User: Which surface of the target, cofilin from Sclerotiniaceae, does this nanobody cover?

Target sequence: MKLQKKIKWIVYKINDEGTKVVVDTSSESADWEPFREVLVNAKALNKNKTQGKGPRYAVYDFNYDLANGEGQRTKLTFISWSPDDASTFPKMMYASTKESFKRALSGLSGDELQANDEADLEENEMLKTVSKGTAALK

Starting nanobody: EVQLVESGGGLVQTGGSLRLSCTASGSISRFNIMGWYRQVPGTQYELVAGIDNDGNADYEDSVKGRFTISRDNAKNTLYLQMNSLKPEDTGMYYCAGLNFEKNSLSWGQGTQVTVSS

Structure prediction before any mutation:
Amino acid sequence: MKLQKKIKWIVYKINDEGTKVVVDTSSESADWEPFREVLVNAKALNKNKTQGKGPRYAVYDFNYDLANGEGQRTKLTFISWSPDDASTFPKMMYASTKESFKRALSGLSGDELQANDEADLEENEMLKTVSKGTAALK
Amino acid sequence: EVQLVESGGGLVQTGGSLRLSCTASGSISRFNIMGWYRQVPGTQYELVAGIDNDGNADYEDSVKGRFTISRDNAKNTLYLQMNSLKPEDTGMYYCAGLNFEKNSLSWGQGTQVTVSS
Repeated sequence: MKLQKKIKWIVYKINDEGTKVVVDTSSESADWEPFREVLVNAKALNKNKTQGKGPRYAVYDFNYDLANGEGQRTKLTFISWSPDDASTFPKMMYASTKESFKRALSGLSGDELQANDEADLEENEMLKTVSKGTAALK
Repeated sequence: EVQLVESGGGLVQTGGSLRLSCTASGSISRFNIMGWYRQVPGTQYELVAGIDNDGNADYEDSVKGRFTISRDNAKNTLYLQMNSLKPEDTGMYYCAGLNFEKNSLSWGQGTQVTVSS
């Protein structure tokens, strides 16, 4: 059986020039902590060339069991990471780019998650939101 | 749904000043961040200045020290004071408001600023 390459999540960033969205990091592993750390540690270059906390977009392929035992679900979910303590320019730039970027992506479940602090990135909180409360939590 | 309407644009000489206003049809306190964008036709929008609910402002490098963004929540108005204007500042200026709760960006229709040499 040939190895099947399957991306589980992709994190995207706007390039430093502010001209296009590029891949920052991706993984074939569904491990949550590496994904969470990419977002939490994300940096953006401010207009004055200093570095600060940076927003990101992500697409995560959630696979979860239903709490009622009636099977599994998958949801390819768009996540907007906009940390509260990022500066104004990065946050506005990602906000103004988001809808056009989302239209370029295919296969999204239609739900979108907004995350603004580290508590929003807790795995069970994300599962609750993605599944509308139906997921078996970890 | 909040409507944003810009005013205060016009023709001005190099070195002059203009004050742009953006008046909202409802409360601007719902916008976590407001900002001004500008565009020369056929180019990308450029974020010129932004301000959050706490009054923290940030500016594009080429306008820093010359432009001042402010918001008056009681009047539901965002302002951009533009001093020491240069021909490079010519463009259509748009007011925008970011609502985190609705994950949405509202835009105005724009006001023209033209700076002559």

Advisor: It covers a mostly helical patch from target T88 to K98, centered on M92. Binder I33, Y37, L47, L98 and L105 surround that methionine, binder L47 and D58 rest against target F89, and binder N103 hydrogen bonds to target K98, E112 and Q114. All structures and binding effects here are computed, not measured. Numbering runs sequentially along each chain and follows no antibody scheme.

User: What does L98Y do in CDR3?

Advisor: It is predicted to weaken binding. The leucine lies against target M92 and A95, a good match for a nonpolar side chain. The tyrosine candidate has no reliable pose, so its contacts cannot explain the loss. Leucine stays.

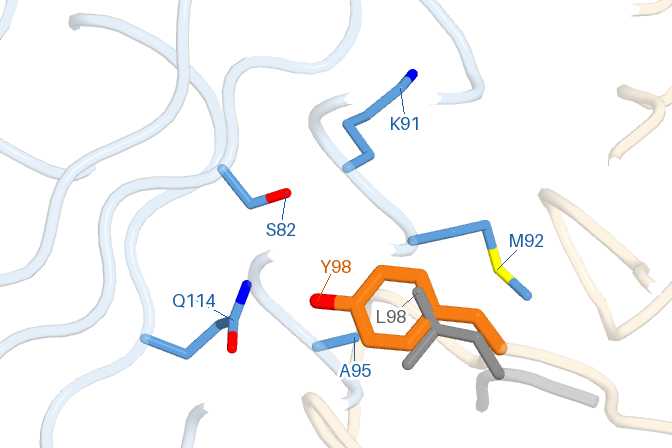
L98Y near target S82, K91, M92, A95 and Q114, with the old side chain gray, the new one orange and target residues blue. Only one of the repeated predictions is pictured each time, with dashes for its possible hydrogen bonds; some don't hold up in repeat predictions, and the text doesn't count them.

User: And F100T, in the same loop?

Advisor: This candidate scores far above the start and becomes the working design. The phenylalanine only grazes target S82, D84, K91 and N116, whereas the threonine's backbone hydrogen bonds to N116. Removing a bulky ring from these polar surroundings may let the loop settle closer.

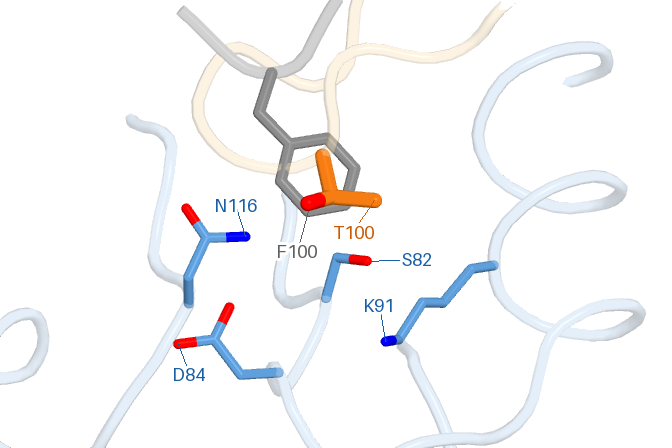
F100T beside target S82, D84, K91 and N116.

User: How does L98Y fare with T100 in place?

Advisor: The calculation disfavors it, and leucine is kept. Both side chains touch target K91, M92 and A95, but with tyrosine the backbone hydrogen bond from binder T100 to target N116 disappears. The larger ring may shift the loop in this setting.

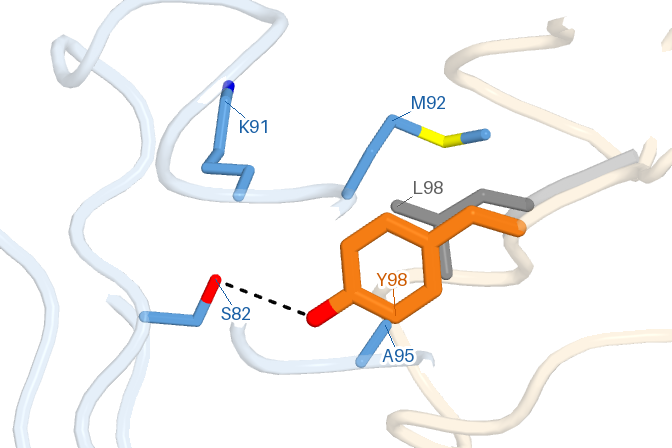
L98Y with target S82, K91, M92 and A95.

User: What about G35S in CDR1?

Advisor: It is predicted to be highly damaging. The glycine sits just within reach of target M92, and the serine candidate cannot be placed with confidence. There may be no room here for even a small side chain, and glycine stays.

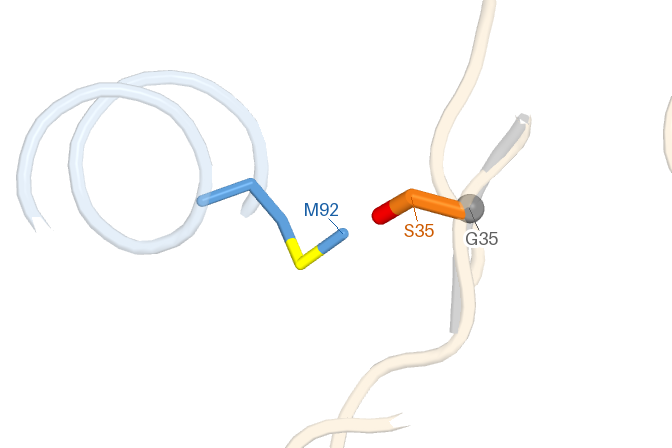
G35S near target M92, with the candidate overlaid on the earlier design's pose.

User: What happens with D52G in CDR2?

Advisor: The substitution is predicted to be tolerated, without a gain, so it is not adopted. Aspartate and glycine both merely brush target T88, which suggests that this side chain contributes little to the interface.

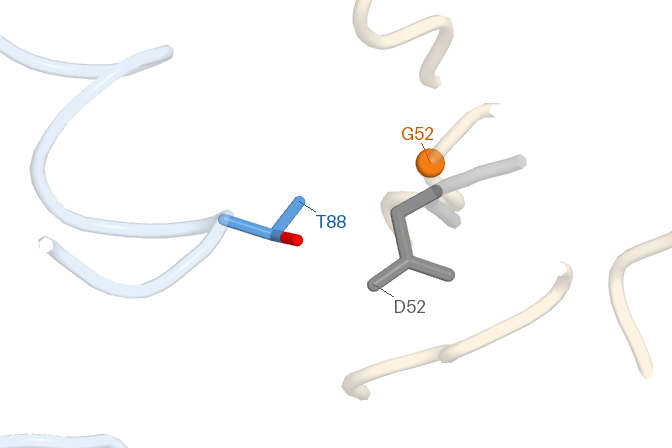
D52G next to target T88.

User: And G50E, also in CDR2?

Advisor: It scores far below the working design and is dropped. The glycine has only faint contact with target T88 and F89, and no dependable pose emerges with glutamate. A long, charged side chain plausibly fits poorly so close to the target's aromatic ring.

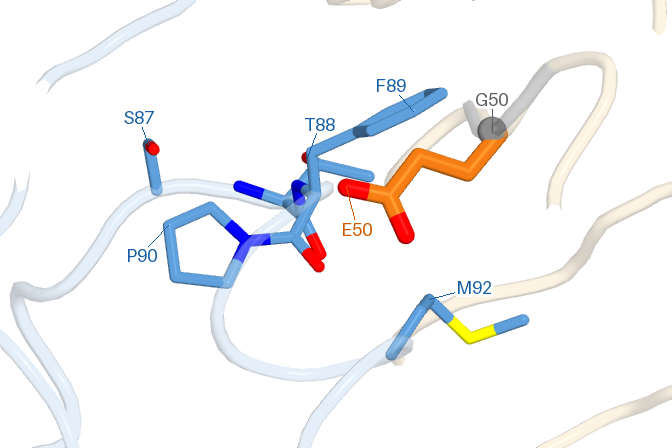
G50E overlaid on the earlier design's pose, near target S87, T88, F89, P90 and M92.

User: How does D58E compare, further along CDR2?

Advisor: It is predicted to strengthen binding and joins T100 in the working design. The aspartate leans on target K47 and F89. Glutamate lies along target S87, T88 and F89 and hydrogen bonds to the backbone of the last two. Its extra methylene probably brings the carboxylate to the start of the helix, where free backbone amides suit a negative charge.

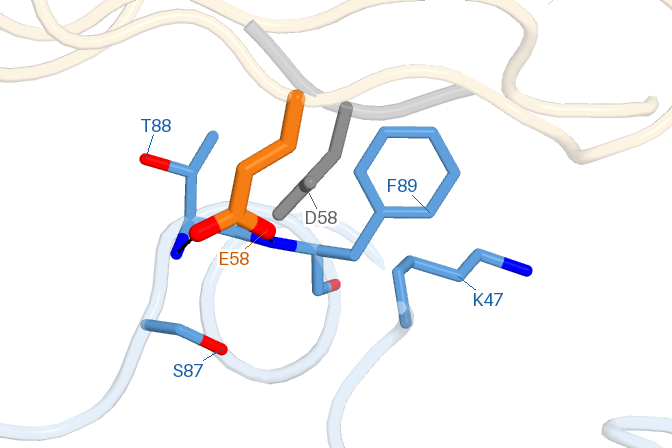
D58E among target K47, S87, T88 and F89.

User: What does the charge reversal E101R do in CDR3?

Advisor: It scores about level with the working design, which keeps glutamate. The glutamate skims target Q114 and N116, while arginine rests on N116 and forms a salt bridge with target D120. The cost of taking charged groups out of water may cancel the benefit of pairing them.

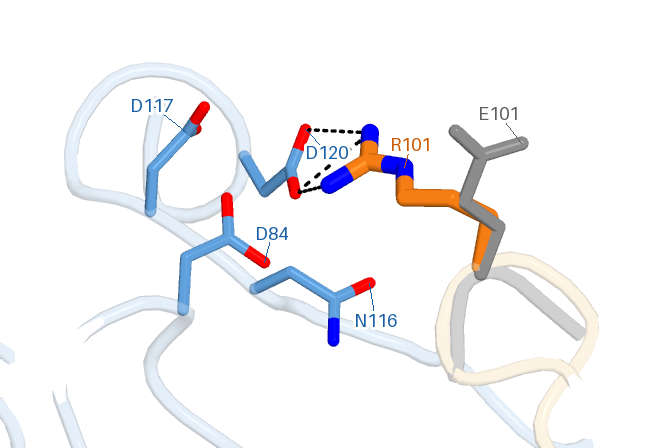
E101R with target D84, N116, D117 and D120.

User: What about Y59W in CDR2?

Advisor: The calculation is indifferent to it, so tyrosine remains. Either ring makes only glancing contact with target K47 and F89, and the larger one adds no real packing.

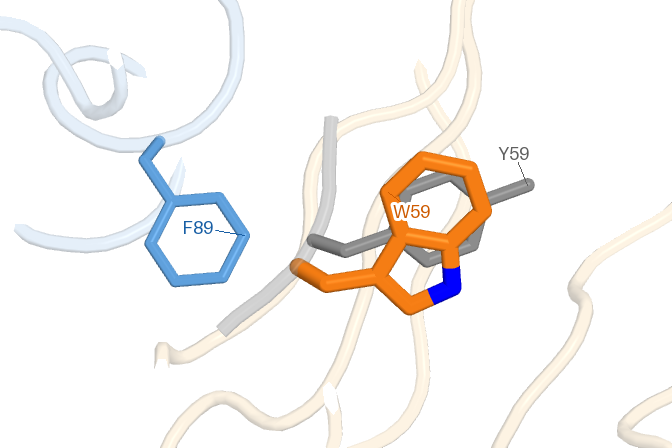
Y59W near target F89.

User: How does G35F fare in CDR1?

Advisor: It is predicted to weaken binding sharply and is discarded. Glycine's light contact with target M92 gives way to a complex with no trustworthy pose. Aromatic rings often pair well with methionine, but this position probably lacks the space.

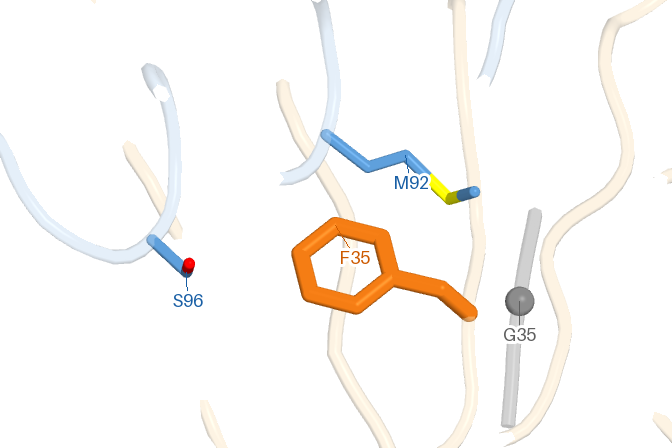
G35F beside target M92 and S96.

User: And N103T in CDR3?

Advisor: This one is predicted to be tolerated, leaving the working design as it is. Like asparagine, threonine hydrogen bonds to target S80 and Q114 and, through its backbone, to target K98. Some packing moves from target K98 to A95, apparently an even trade.

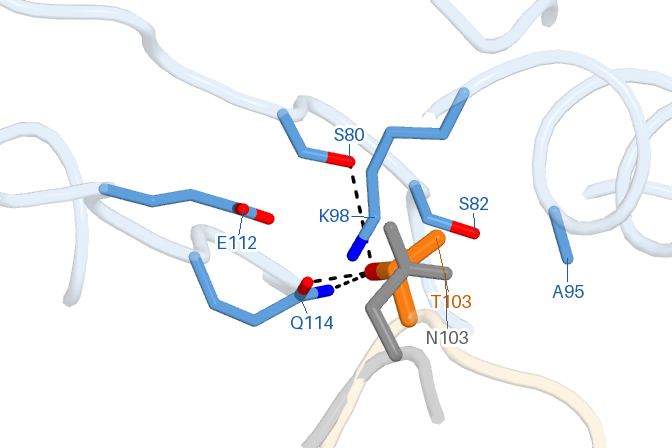
N103T among target S80, A95, K98, E112 and Q114.

User: What happens with G35Y?

Advisor: The calculation strongly disfavors it, and glycine again stays at the edge of target M92. The tyrosine candidate has no convincing pose. Since small polar, large nonpolar and large polar side chains all fare badly, the likely requirement is glycine's tiny size or its backbone freedom.

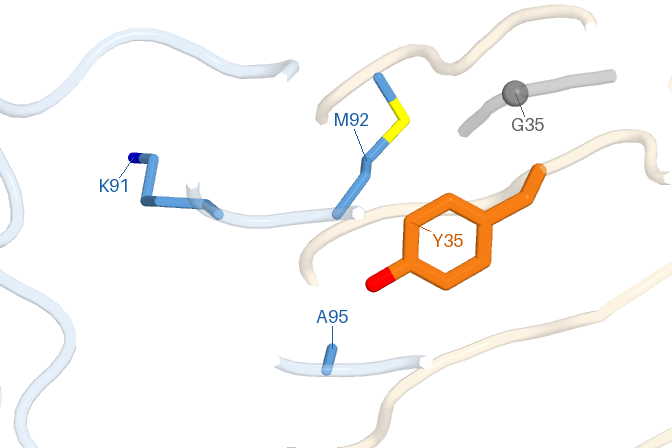
G35Y with target K91, M92 and A95.

User: What about G35V/G50P/T100Y, across all three CDRs?

Advisor: The candidate scores far below the working design and is set aside. It replaces the glycines bordering target M92, T88 and F89, along with the threonine whose backbone bonds to target N116. Crowding or a distorted backbone is plausible, but the pose is uncertain and no single substitution can be blamed.

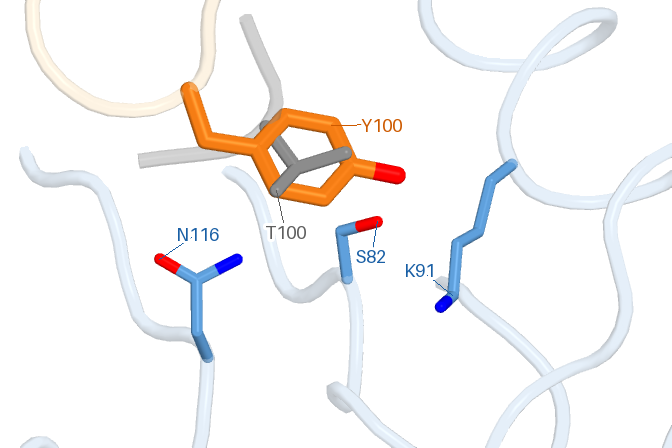
T100Y overlaid on the earlier design's pose, near target S82, K91 and N116.

User: How does N103G compare in CDR3?

Advisor: It is predicted to be advantageous and is carried forward with E58 and T100. Glycine gives up asparagine's packing and its hydrogen bonds to target S80 and Q114, keeping only the backbone bond to target K98. The contacts do not explain the gain, though glycine might let the loop turn with less strain.

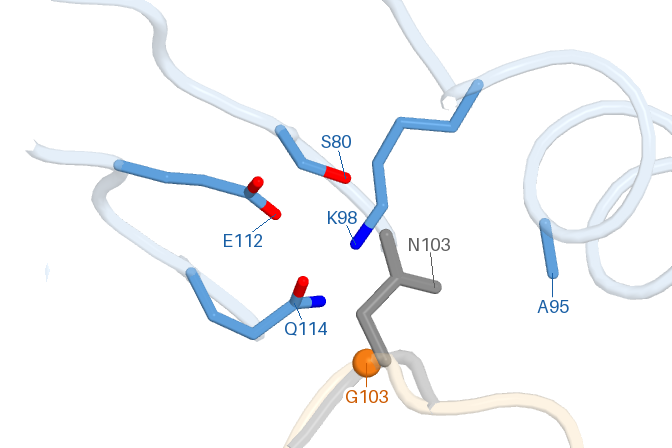
N103G with target S80, A95, K98, E112 and Q114.

User: What does G50E/E58N/L105R do across CDR2 and CDR3?

Advisor: The combination is predicted to be damaging and is not kept. The nanobody takes a different pose, in which neither E50 nor N58 holds a lasting contact, so E58's bonds to the backbone of target T88 and F89 are gone. Where leucine covers target M92, A95 and S96, arginine lies against target M93 and hydrogen bonds to target S96, T97 and the G18 backbone. These new contacts apparently fail to compensate, though the three effects cannot be separated.

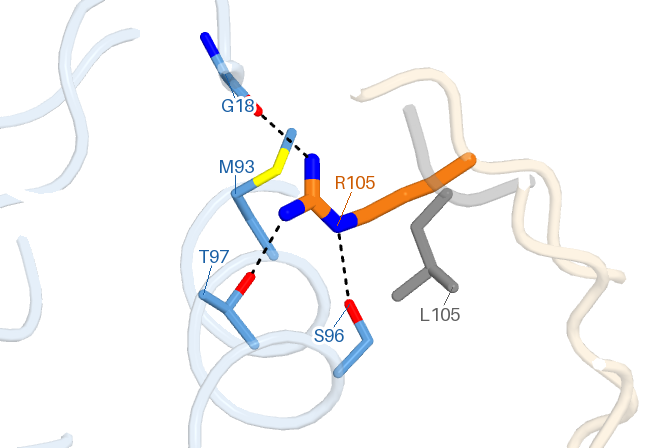
L105R near target G18, M93, S96 and T97, with the old binder overlaid on the new pose.

User: And L98Y/E101R/L105F, all in CDR3?

Advisor: The calculation favors this candidate, and all three substitutions enter the working design. Binder Y98 keeps leucine's packing against target K91, M92 and A95 and adds hydrogen bonds to target S82 and Q114. Binder R101 replaces glutamate's faint contacts with a salt bridge to target D120, and binder F105 covers target M92, A95 and S96 as leucine does.

No one substitution earns the credit. On earlier backgrounds, L98Y alone is disfavored and E101R alone is neutral, so context seems to matter. Perhaps binder G103 leaves room near target Q114 for the tyrosine hydroxyl, but no candidate isolates that effect.

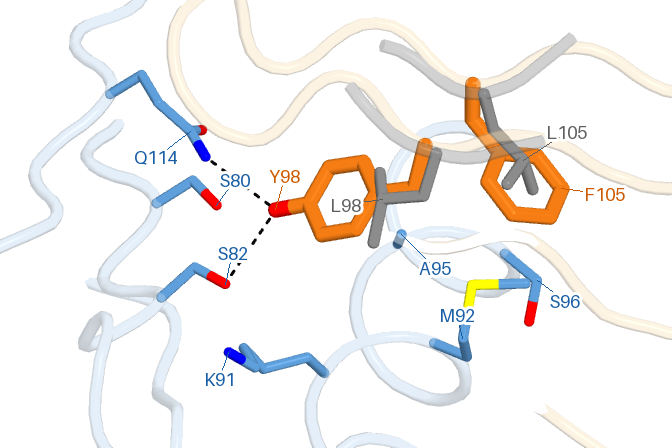
L98Y/L105F among target S82, K91, M92, A95, S96 and Q114.

User: What about F105M?

Advisor: It scores about the same as the working design, so phenylalanine stays. Methionine retains the packing against target A95 and S96 but loses that with M92, suggesting that this position need not reach all three.

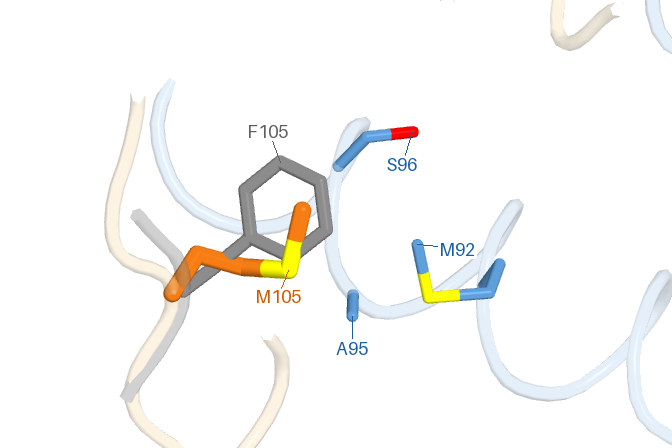
F105M beside target M92, A95 and S96.

User: How does Y98W fare?

Advisor: It is predicted to weaken binding greatly, and tyrosine is retained. Tryptophan touches target S82, K91 and A95, but loses the hydrogen bonds to target S82 and Q114 and the packing against M92. Its wider ring has no hydroxyl and probably cannot serve the polar and nonpolar sides of this site together.

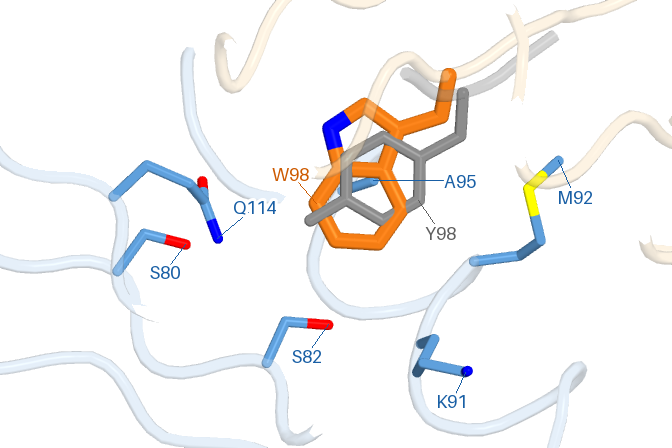
Y98W with target S80, S82, K91, M92, A95 and Q114.

User: Which design is best overall?

Advisor: The one carrying D58E/L98Y/F100T/E101R/N103G/L105F. It scores far above the start, and its interface is predicted with confidence.

Final nanobody: EVQLVESGGGLVQTGGSLRLSCTASGSISRFNIMGWYRQVPGTQYELVAGIDNDGNAEYEDSVKGRFTISRDNAKNTLYLQMNSLKPEDTGMYYCAGYNTRKGSFSWGQGTQVTVSS

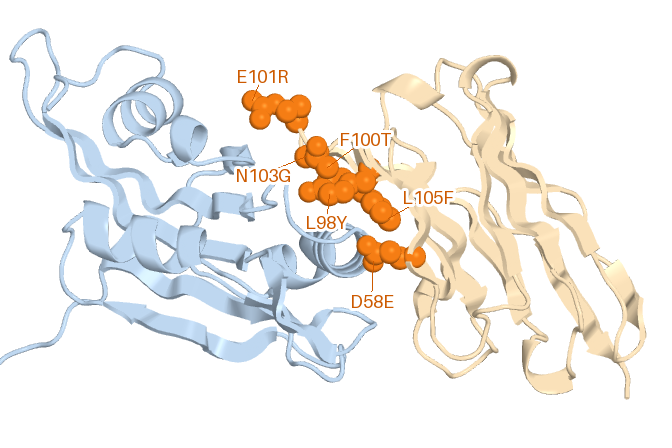
The whole final complex, with the target pale blue, the binder pale orange and side chains that differ from the start as orange spheres.

User: What does this target want from a binder?

Advisor: The predictions favor a nonpolar and aromatic cover over the helix bearing target F89, M92, A95 and S96. Binder I33, Y37, L47, Y98, F105 and W107 supply it, with Y37 also hydrogen bonding to target S96 and the M92 backbone. Methionine serves about as well as phenylalanine at binder position 105. Tyrosine at 98 is favored only in the company of G103, R101 and F105, where it reaches target S82 and Q114.

Around that core, they favor polar contacts that involve the backbone: glutamate at binder 58 to reach the main chain of target T88 and F89, compact threonine at binder 100 with its backbone bonded to target Q114 and N116, and glycine at binder 103 with its backbone bonded to target K98. Salt bridges join binder E60 to target K47 and binder R101 to target D120, although the first is never varied and the second brings no predicted gain alone.

The calculation argues against replacing the binder's glycines at 35 and 50, with the fuller evidence at 35, and against tryptophan at 98 or phenylalanine at 100. The substitutions at binder 52 and 59, on the fringe of the interface, make little predicted difference.